# Tuning a nanobody against an AraC/XylS-type helix-turn-helix protein

The starting design is a 115-residue nanobody, modelled with its three CDR loops and part of its framework against an HTH araC/xylS-type domain-containing protein from Bacteroidota. All structures and binding effects here are computed predictions, not experimental findings.

Target sequence: MTYYQHIVLNLHRRLYPNEDIRARIIQAKRYIDRHYYLALSLDKMASEVFLSKFHFIRIYRKYYGKTPYAYLKEVRLARAKELLRSGMPIKDVCYAVGFDSIPSFTRLYKEWTGTSPGKQMSNSG

Starting nanobody: QVQLQESGGGLVQPGGSLRLSCAASGSIYSIPFMGWYRQPPGKQREWVATIASDGREFYADSVKGRFAISRDNAKNTVYLQMNDLKPEDTAVYYCNALTRPPLSWGQGTQVTVSS

This is the structural model for those sequences.
Amino acid sequence: MTYYQHIVLNLHRRLYPNEDIRARIIQAKRYIDRHYYLALSLDKMASEVFLSKFHFIRIYRKYYGKTPYAYLKEVRLARAKELLRSGMPIKDVCYAVGFDSIPSFTRLYKEWTGTSPGKQMSNSG
Amino acid sequence: QVQLQESGGGLVQPGGSLRLSCAASGSIYSIPFMGWYRQPPGKQREWVATIASDGREFYADSVKGRFAISRDNAKNTVYLQMNDLKPEDTAVYYCNALTRPPLSWGQGTQVTVSS
Repeated sequence: MTYYQHIVLNLHRRLYPNEDIRARIIQAKRYIDRHYYLALSLDKMASEVFLSKFHFIRIYRKYYGKTPYAYLKEVRLARAKELLRSGMPIKDVCYAVGFDSIPSFTRLYKEWTGTSPGKQMSNSG
Repeated sequence: QVQLQESGGGLVQPGGSLRLSCAASGSIYSIPFMGWYRQPPGKQREWVATIASDGREFYADSVKGRFAISRDNAKNTVYLQMNDLKPEDTAVYYCNALTRPPLSWGQGTQVTVSS
């Protein structure tokens, strides 16, 4: 980054403080999108964007309309659908995307998609 | 979007070994899951193995202990080392990756295990 680019960036941050918060919340969603398959806590997610847990949850919900943990669950289920369609077995998919209980995963998947994980595998192309 | 190219197939005797390569046109560092699939003659494509970006490996029961998946992020390549090959392993082998949008299947690489 050149000296002039650095000066322009610093001036932008001073004039538009809401842009810094917006950038952090966008980065938080990217962090979840990239790391959903790991054991993530709200503390870990908030620390990655330099916010307290309380402020992180409140601001994330304000910008995205759902809590960070609700979003994490949805990402995991969406990625599970793709892996099931590729032919990966239910038990391996469950743990691969970050769930720790096959019965819980099966229930959540069916609630979210309307289709059981076993039926999703049979519909794979 | 990244493109994948399979290679390393061939004709081998039972008990033999082959190493398949899946070369990517770009960085695979951030791709969370990459895997190998195969389509035996007259059958549907089936899952063989998957490797996560964190290093976790997953294998179909039929290949556990005989096949080993690995990834080399510096070379943007995923490998499938296949040992103790059996006639049942005869198939066209494909690699794929969990990306957005989803990748199309490539042409694959033929593996034939025959005496």

Numbering runs sequentially along each chain, without an antibody scheme. In CDR1, Pro32 and Phe33 rest against target Tyr36 and Tyr37. In CDR2, Arg56 hydrogen-bonds to the target backbone, and Phe58 covers target Met88, Asp92 and Ala96. In CDR3, Leu98 and Arg100 meet the helix carrying target Arg79. Each trial modifies the working design, meaning the best one so far.

## Trial 1: p.Thr50Asp and p.Leu98Trp

Q: What is the predicted binding consequence of p.Thr50Asp with p.Leu98Trp?

A: Greatly reduced binding. Binder Thr50 grazes target Met88, while Leu98 lies against target Arg79, Glu82 and Leu83. The variant cannot be placed reliably. A charge beside methionine or an oversized ring could be responsible, but the effects cannot be separated. Neither substitution is kept.

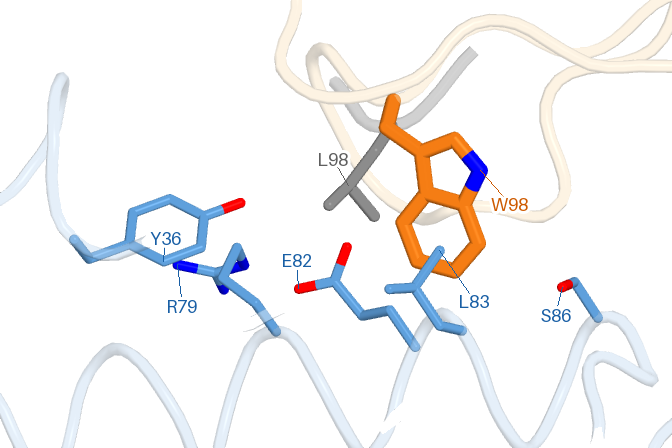
The p.Leu98Trp substitution overlaid on the earlier pose, with the old side chain gray, the new one orange, and target residues including Arg79, Glu82 and Leu83 blue. Only one of the repeated predictions is pictured each time, with dashes for its possible hydrogen bonds; the discussion ignores those that don't recur across predictions.

## Trial 2: p.Phe58Asn

Q: Does p.Phe58Asn hurt predicted binding?

A: Yes, severely. The binder's phenylalanine spans target Met88, Asp92 and Ala96, and with asparagine no dependable pose emerges. A small polar amide is probably a poor cover for this largely nonpolar patch. Phe58 stays.

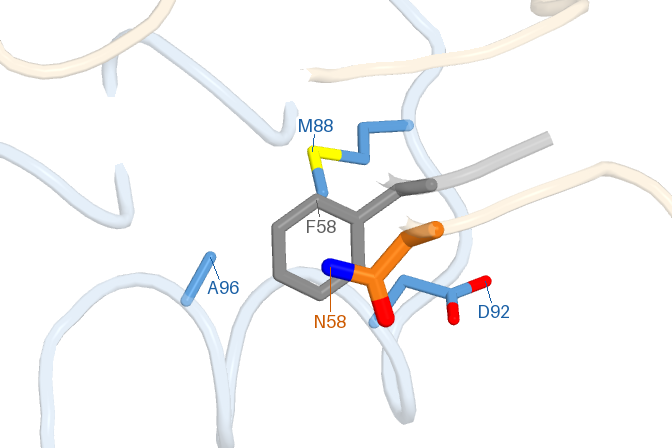
The p.Phe58Asn substitution beside target Met88, Asp92 and Ala96.

## Trial 3: p.Ser30Gly

Q: Is modelled binding worse or better with p.Ser30Gly?

A: Neither; it is about the same. This CDR1 position makes no lasting target contact as serine or glycine, which may be why losing the side chain matters little. The working design retains serine.

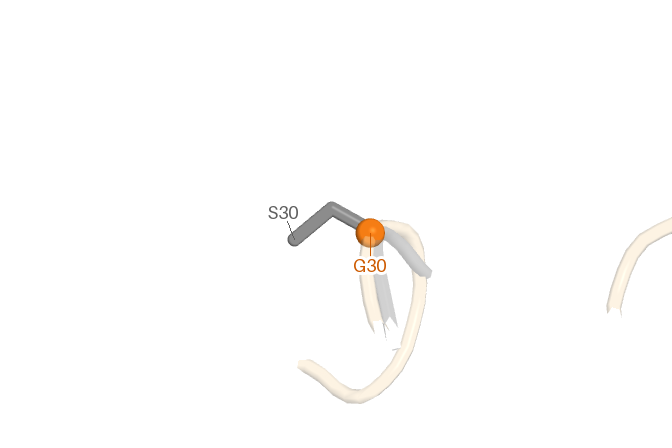
The p.Ser30Gly substitution, with no target residue near enough to draw.

## Trial 4: p.Phe33Trp and p.Phe58Gly

Q: Is p.Phe33Trp with p.Phe58Gly a predicted improvement over the working design?

A: No, it is a large step backward. Binder Phe33 nestles among target Tyr36, Tyr37, Leu83 and Ala96, and Phe58 covers the target's Met88 patch. Enlarging one ring while deleting the other leaves no trustworthy pose. Crowding, lost packing or both could explain this, and both substitutions are dropped.

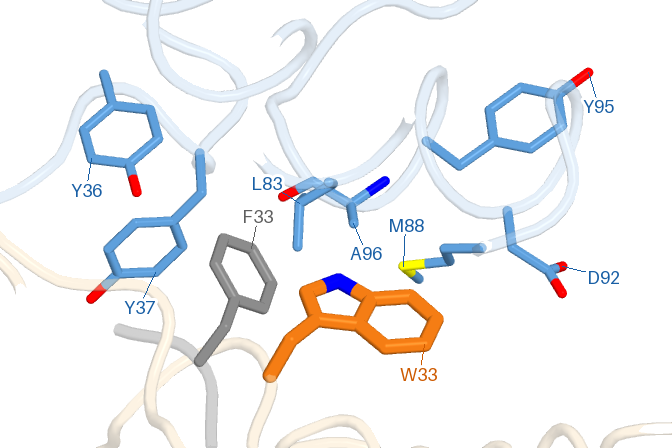
The p.Phe33Trp substitution with target residues including Tyr36, Tyr37, Leu83 and Ala96.

## Trial 5: p.Arg100Glu

Q: What does p.Arg100Glu do to predicted binding?

A: It enhances it. Binder Arg100 presses against target Arg79, bringing positive charges together, whereas glutamate only brushes that residue. Binder Pro101 now settles against Arg79, and Trp105 against target Ser86. Relief of repulsion probably lets this region sit more comfortably. Glu100 joins the working design.

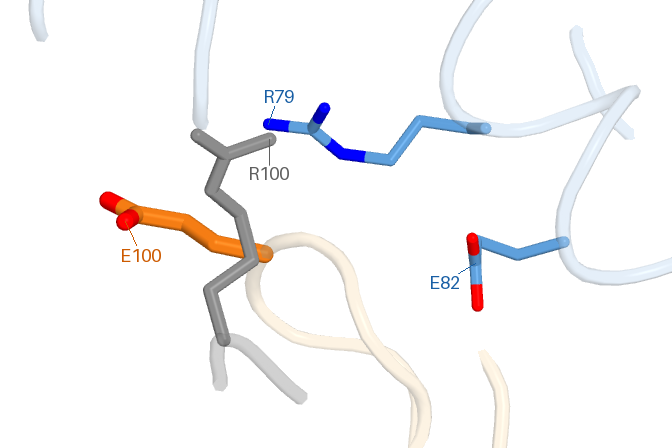
The p.Arg100Glu substitution near target Arg79 and Glu82.

## Trial 6: p.Arg56Met

Q: Is p.Arg56Met expected to hurt binding?

A: Yes, badly. Binder Arg56 hydrogen-bonds to the backbone of target Tyr95 and Ala96, and the variant has no convincing placement. Methionine is also long and flexible, but its side chain cannot donate hydrogen bonds, suggesting that arginine's charged tip is what matters. Arg56 stays.

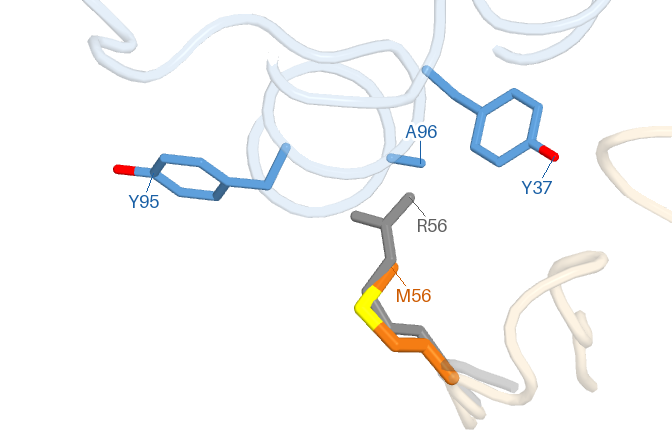
The p.Arg56Met substitution overlaid on the earlier pose, with target Tyr37, Tyr95 and Ala96.

## Trial 7: p.Ser53Lys and p.Thr99Asp

Q: Is computed binding worse or better with p.Ser53Lys and p.Thr99Asp?

A: Better. Binder position 53 trades a hydrogen bond to target Tyr37 for packing against it, while position 99 only skims target Arg79 before and after. Lysine's long chain may suit the aromatic ring, and aspartate may complement the nearby positive charge. Neither can be credited alone, and both are carried forward.

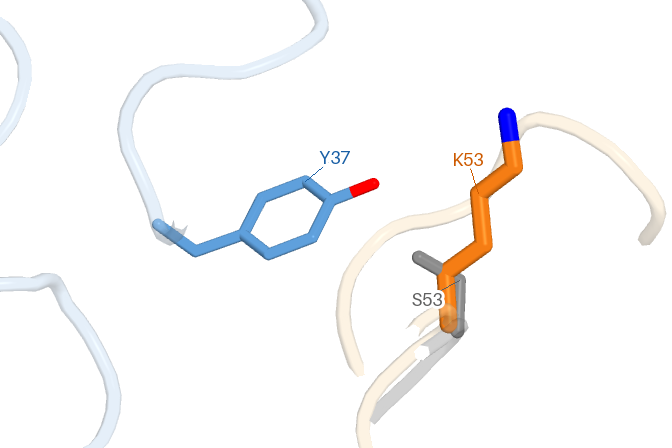
The p.Ser53Lys substitution beside target Tyr37.

## Trial 8: p.Leu98Gln

Q: Does p.Leu98Gln improve on the working design's predicted binding?

A: No, it is a step backward. Leucine contacts target Arg79, Glu82 and Leu83; glutamine keeps only Leu83. Binder Phe33 also loses target Tyr37, Pro101 loses target Arg79, and Leu103 loses its backbone hydrogen bond to target Glu82. A new salt bridge from binder Glu100 to Arg79 apparently cannot compensate. Leu98 stays.

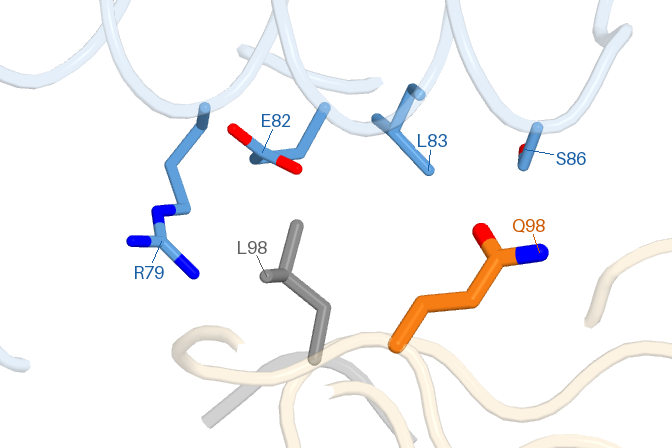
The p.Leu98Gln substitution among target Arg79, Glu82, Leu83 and Ser86.

## Trial 9: p.Pro32Thr

Q: What is the modelled binding consequence of p.Pro32Thr?

A: Enhanced binding. Threonine preserves proline's packing against target Tyr36 and Tyr37 and adds a hydrogen bond to Tyr36. Binder Tyr29 now engages target Asp33 and Ser30 meets target Arg34, although Arg56 stops packing against target Ala96. The new bond, a loop freed from proline's constraint, or both may explain the gain. Thr32 is adopted.

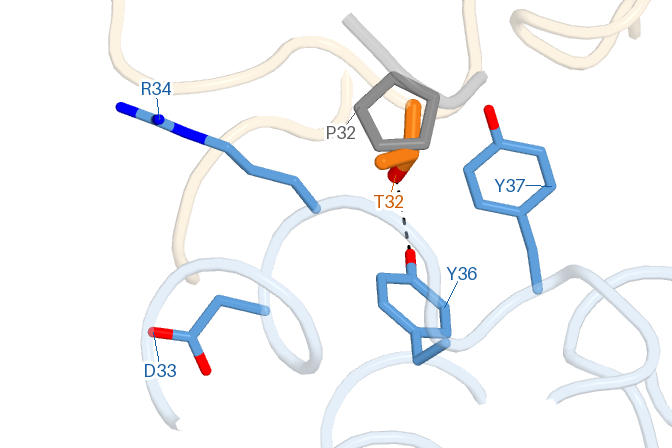
The p.Pro32Thr substitution with target Asp33, Arg34, Tyr36 and Tyr37.

## Trial 10: p.Tyr29His

Q: Does p.Tyr29His hurt the nanobody's binding?

A: No, predicted binding is essentially unchanged. Binder Tyr29 rests on target Asp33 and hydrogen-bonds to it, whereas histidine merely grazes target Arg34. The tyrosine's contacts therefore seem to contribute little. With no gain from histidine, Tyr29 remains.

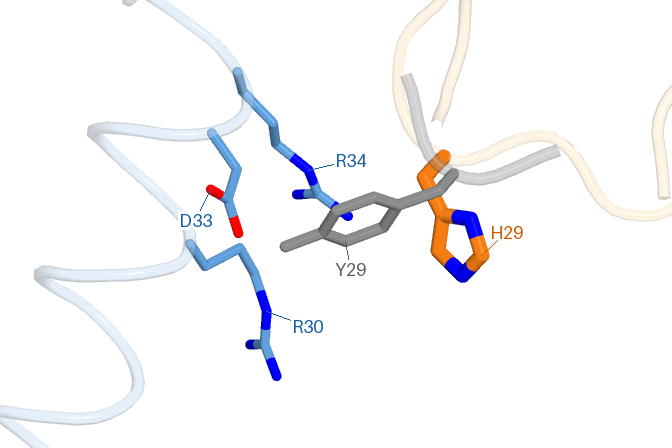
The p.Tyr29His substitution near target Arg30, Asp33 and Arg34.

## Trial 11: p.Asp54Trp

Q: Is predicted binding worse or better with p.Asp54Trp?

A: Worse. Both side chains lie against target Tyr37 and Leu38, but contacts suffer elsewhere. Binder Phe33 loses target Leu83 and Val97, and Arg56 loses a hydrogen bond to the backbone of target Tyr37. The bulky ring may nudge these neighbours out of place. Asp54 stays.

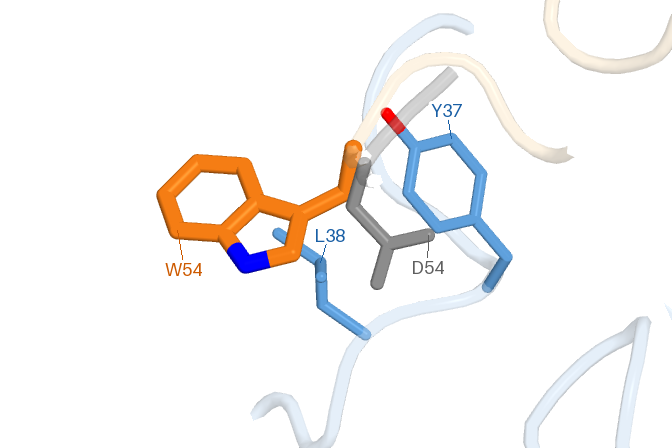
The p.Asp54Trp substitution beside target Tyr37 and Leu38.

## Trial 12: p.Phe33Trp

Q: Is p.Phe33Trp alone a predicted improvement over the working design?

A: No, it is a major setback. Phenylalanine touches target Tyr36, Tyr37, Leu83, Ala96 and Val97. Tryptophan retains only Tyr37 and Ala96, and binder Lys53 also loses target Tyr37. The larger ring seems not to fit this hydrophobic pocket, and it does harm even with binder Phe58 intact. Phe33 stays.

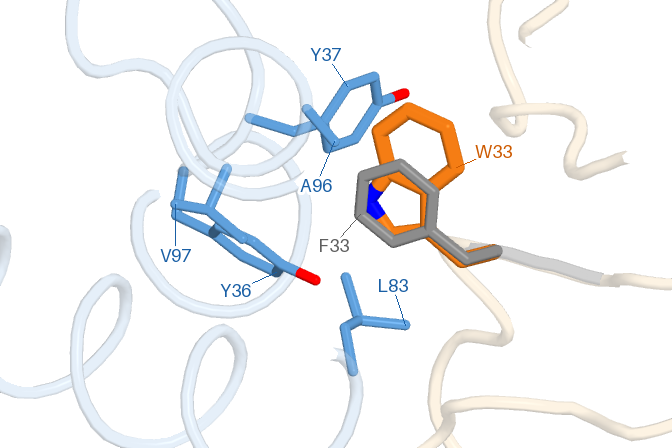
The p.Phe33Trp substitution among target Tyr36, Tyr37, Leu83, Ala96 and Val97.

## Trial 13: p.Tyr29Asp

Q: How does p.Tyr29Asp affect computed binding?

A: It leaves it about unaltered. The binder exchanges tyrosine's contacts with target Asp33 for a salt bridge to target Arg34. Since tyrosine, histidine and aspartate fare alike, this position appears permissive. The substitution is not carried forward.

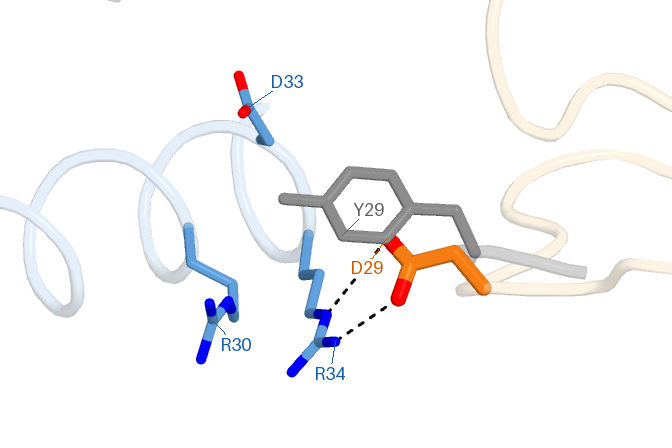
The p.Tyr29Asp substitution near target Arg30, Asp33 and Arg34.

## Trial 14: p.Phe58Met

Q: Does p.Phe58Met hurt modelled binding?

A: No, it is essentially unchanged. Methionine still covers target Met88 and Ala96, though not Asp92. Binder Ala52 gains contact with target Tyr37, while Phe33 loses target Val97. Set beside the asparagine result, this suggests that position 58 needs hydrophobic bulk more than an aromatic ring. The working design keeps Phe58.

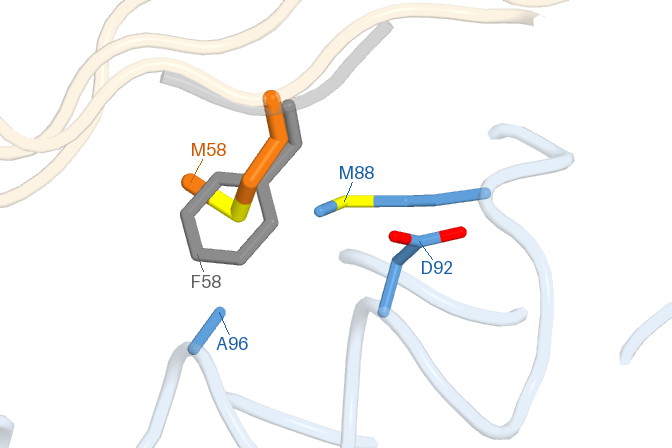
The p.Phe58Met substitution beside target Met88, Asp92 and Ala96.

## Trial 15: p.Thr32Ile and p.Leu103Lys

Q: Is binding expected to be worse or better with p.Thr32Ile and p.Leu103Lys?

A: Worse. Isoleucine still meets target Tyr36 and Tyr37 but lacks threonine's hydrogen bond, and binder Tyr29 and Ser30 let go of target Asp33 and Arg34. Lysine makes no stable contact, giving up leucine's packing and backbone hydrogen bond with target Glu82. Either substitution could be responsible, and neither is kept.

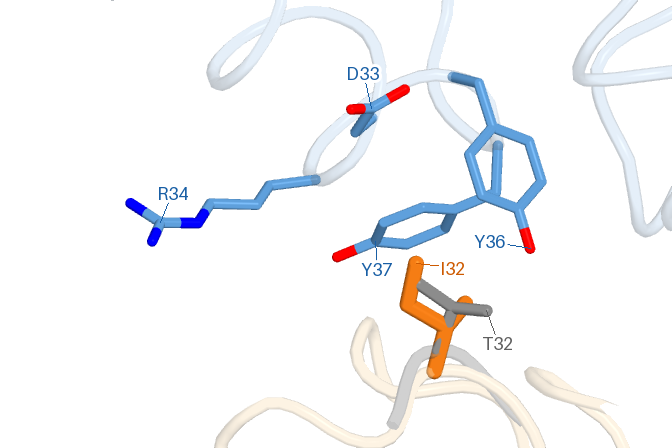
The p.Thr32Ile substitution with target Asp33, Arg34, Tyr36 and Tyr37.

## Trial 16: p.Glu100Asp

Q: Is p.Glu100Asp an improvement over the working design?

A: No, predicted binding is on par. Aspartate forms a salt bridge with target Arg79, which glutamate hardly reaches. This suggests that the earlier gain at binder position 100 comes from removing repulsion, with close charge pairing adding little. Glu100 remains.

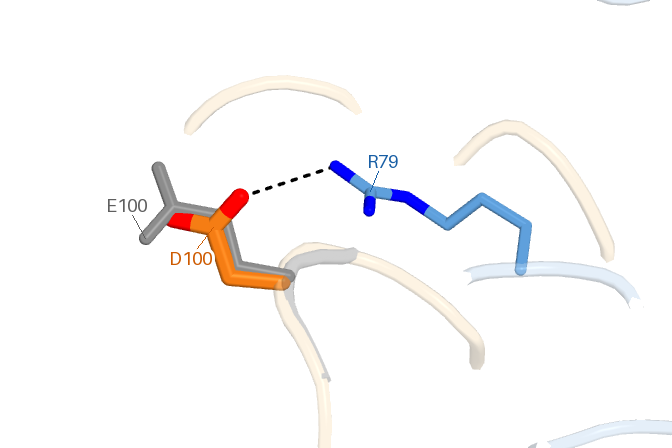
The p.Glu100Asp substitution beside target Arg79.

## The resulting design

The best design overall is the one from trial 9, carrying p.Pro32Thr, p.Ser53Lys, p.Thr99Asp and p.Arg100Glu. It is predicted to bind far better than the starting nanobody, and its interface is modelled with confidence.

Final sequence: QVQLQESGGGLVQPGGSLRLSCAASGSIYSITFMGWYRQPPGKQREWVATIAKDGREFYADSVKGRFAISRDNAKNTVYLQMNDLKPEDTAVYYCNALDEPPLSWGQGTQVTVSS

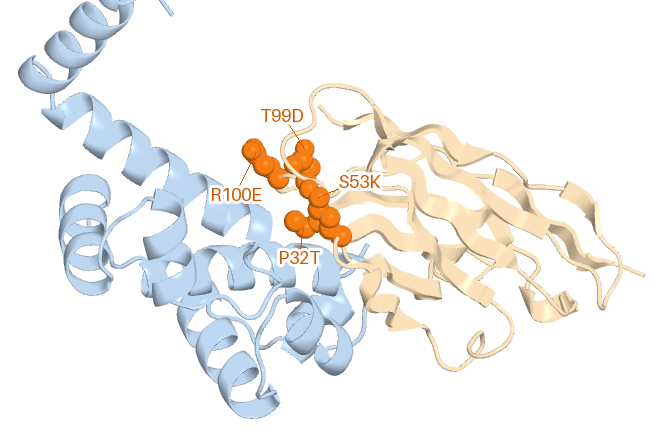
The whole final complex, with the target pale blue, the binder pale orange, and side chains that differ from the start as orange spheres.

## What this target wants from a binder

The predictions favor well-fitted hydrophobic side chains: Phe33 in the pocket around target Tyr36, Leu83 and Ala96, phenylalanine or methionine at 58 over target Met88, and Leu98 against the target's Arg79 helix. They also favor Arg56, which hydrogen-bonds to the target backbone.

Around these anchors, they prefer threonine at binder position 32, bonded to target Tyr36, and an acidic residue at 100. Binder Lys53 and Asp99 are supported only as a pair, and the case for Leu103 also rests on a combined trial. Position 29 tolerates varied side chains.

The predictions argue against tryptophan at binder positions 33 or 54, polar amides at 58 or 98, methionine at 56, and arginine at 100 facing target Arg79. They give no reason to trade snug packing for an extra salt bridge.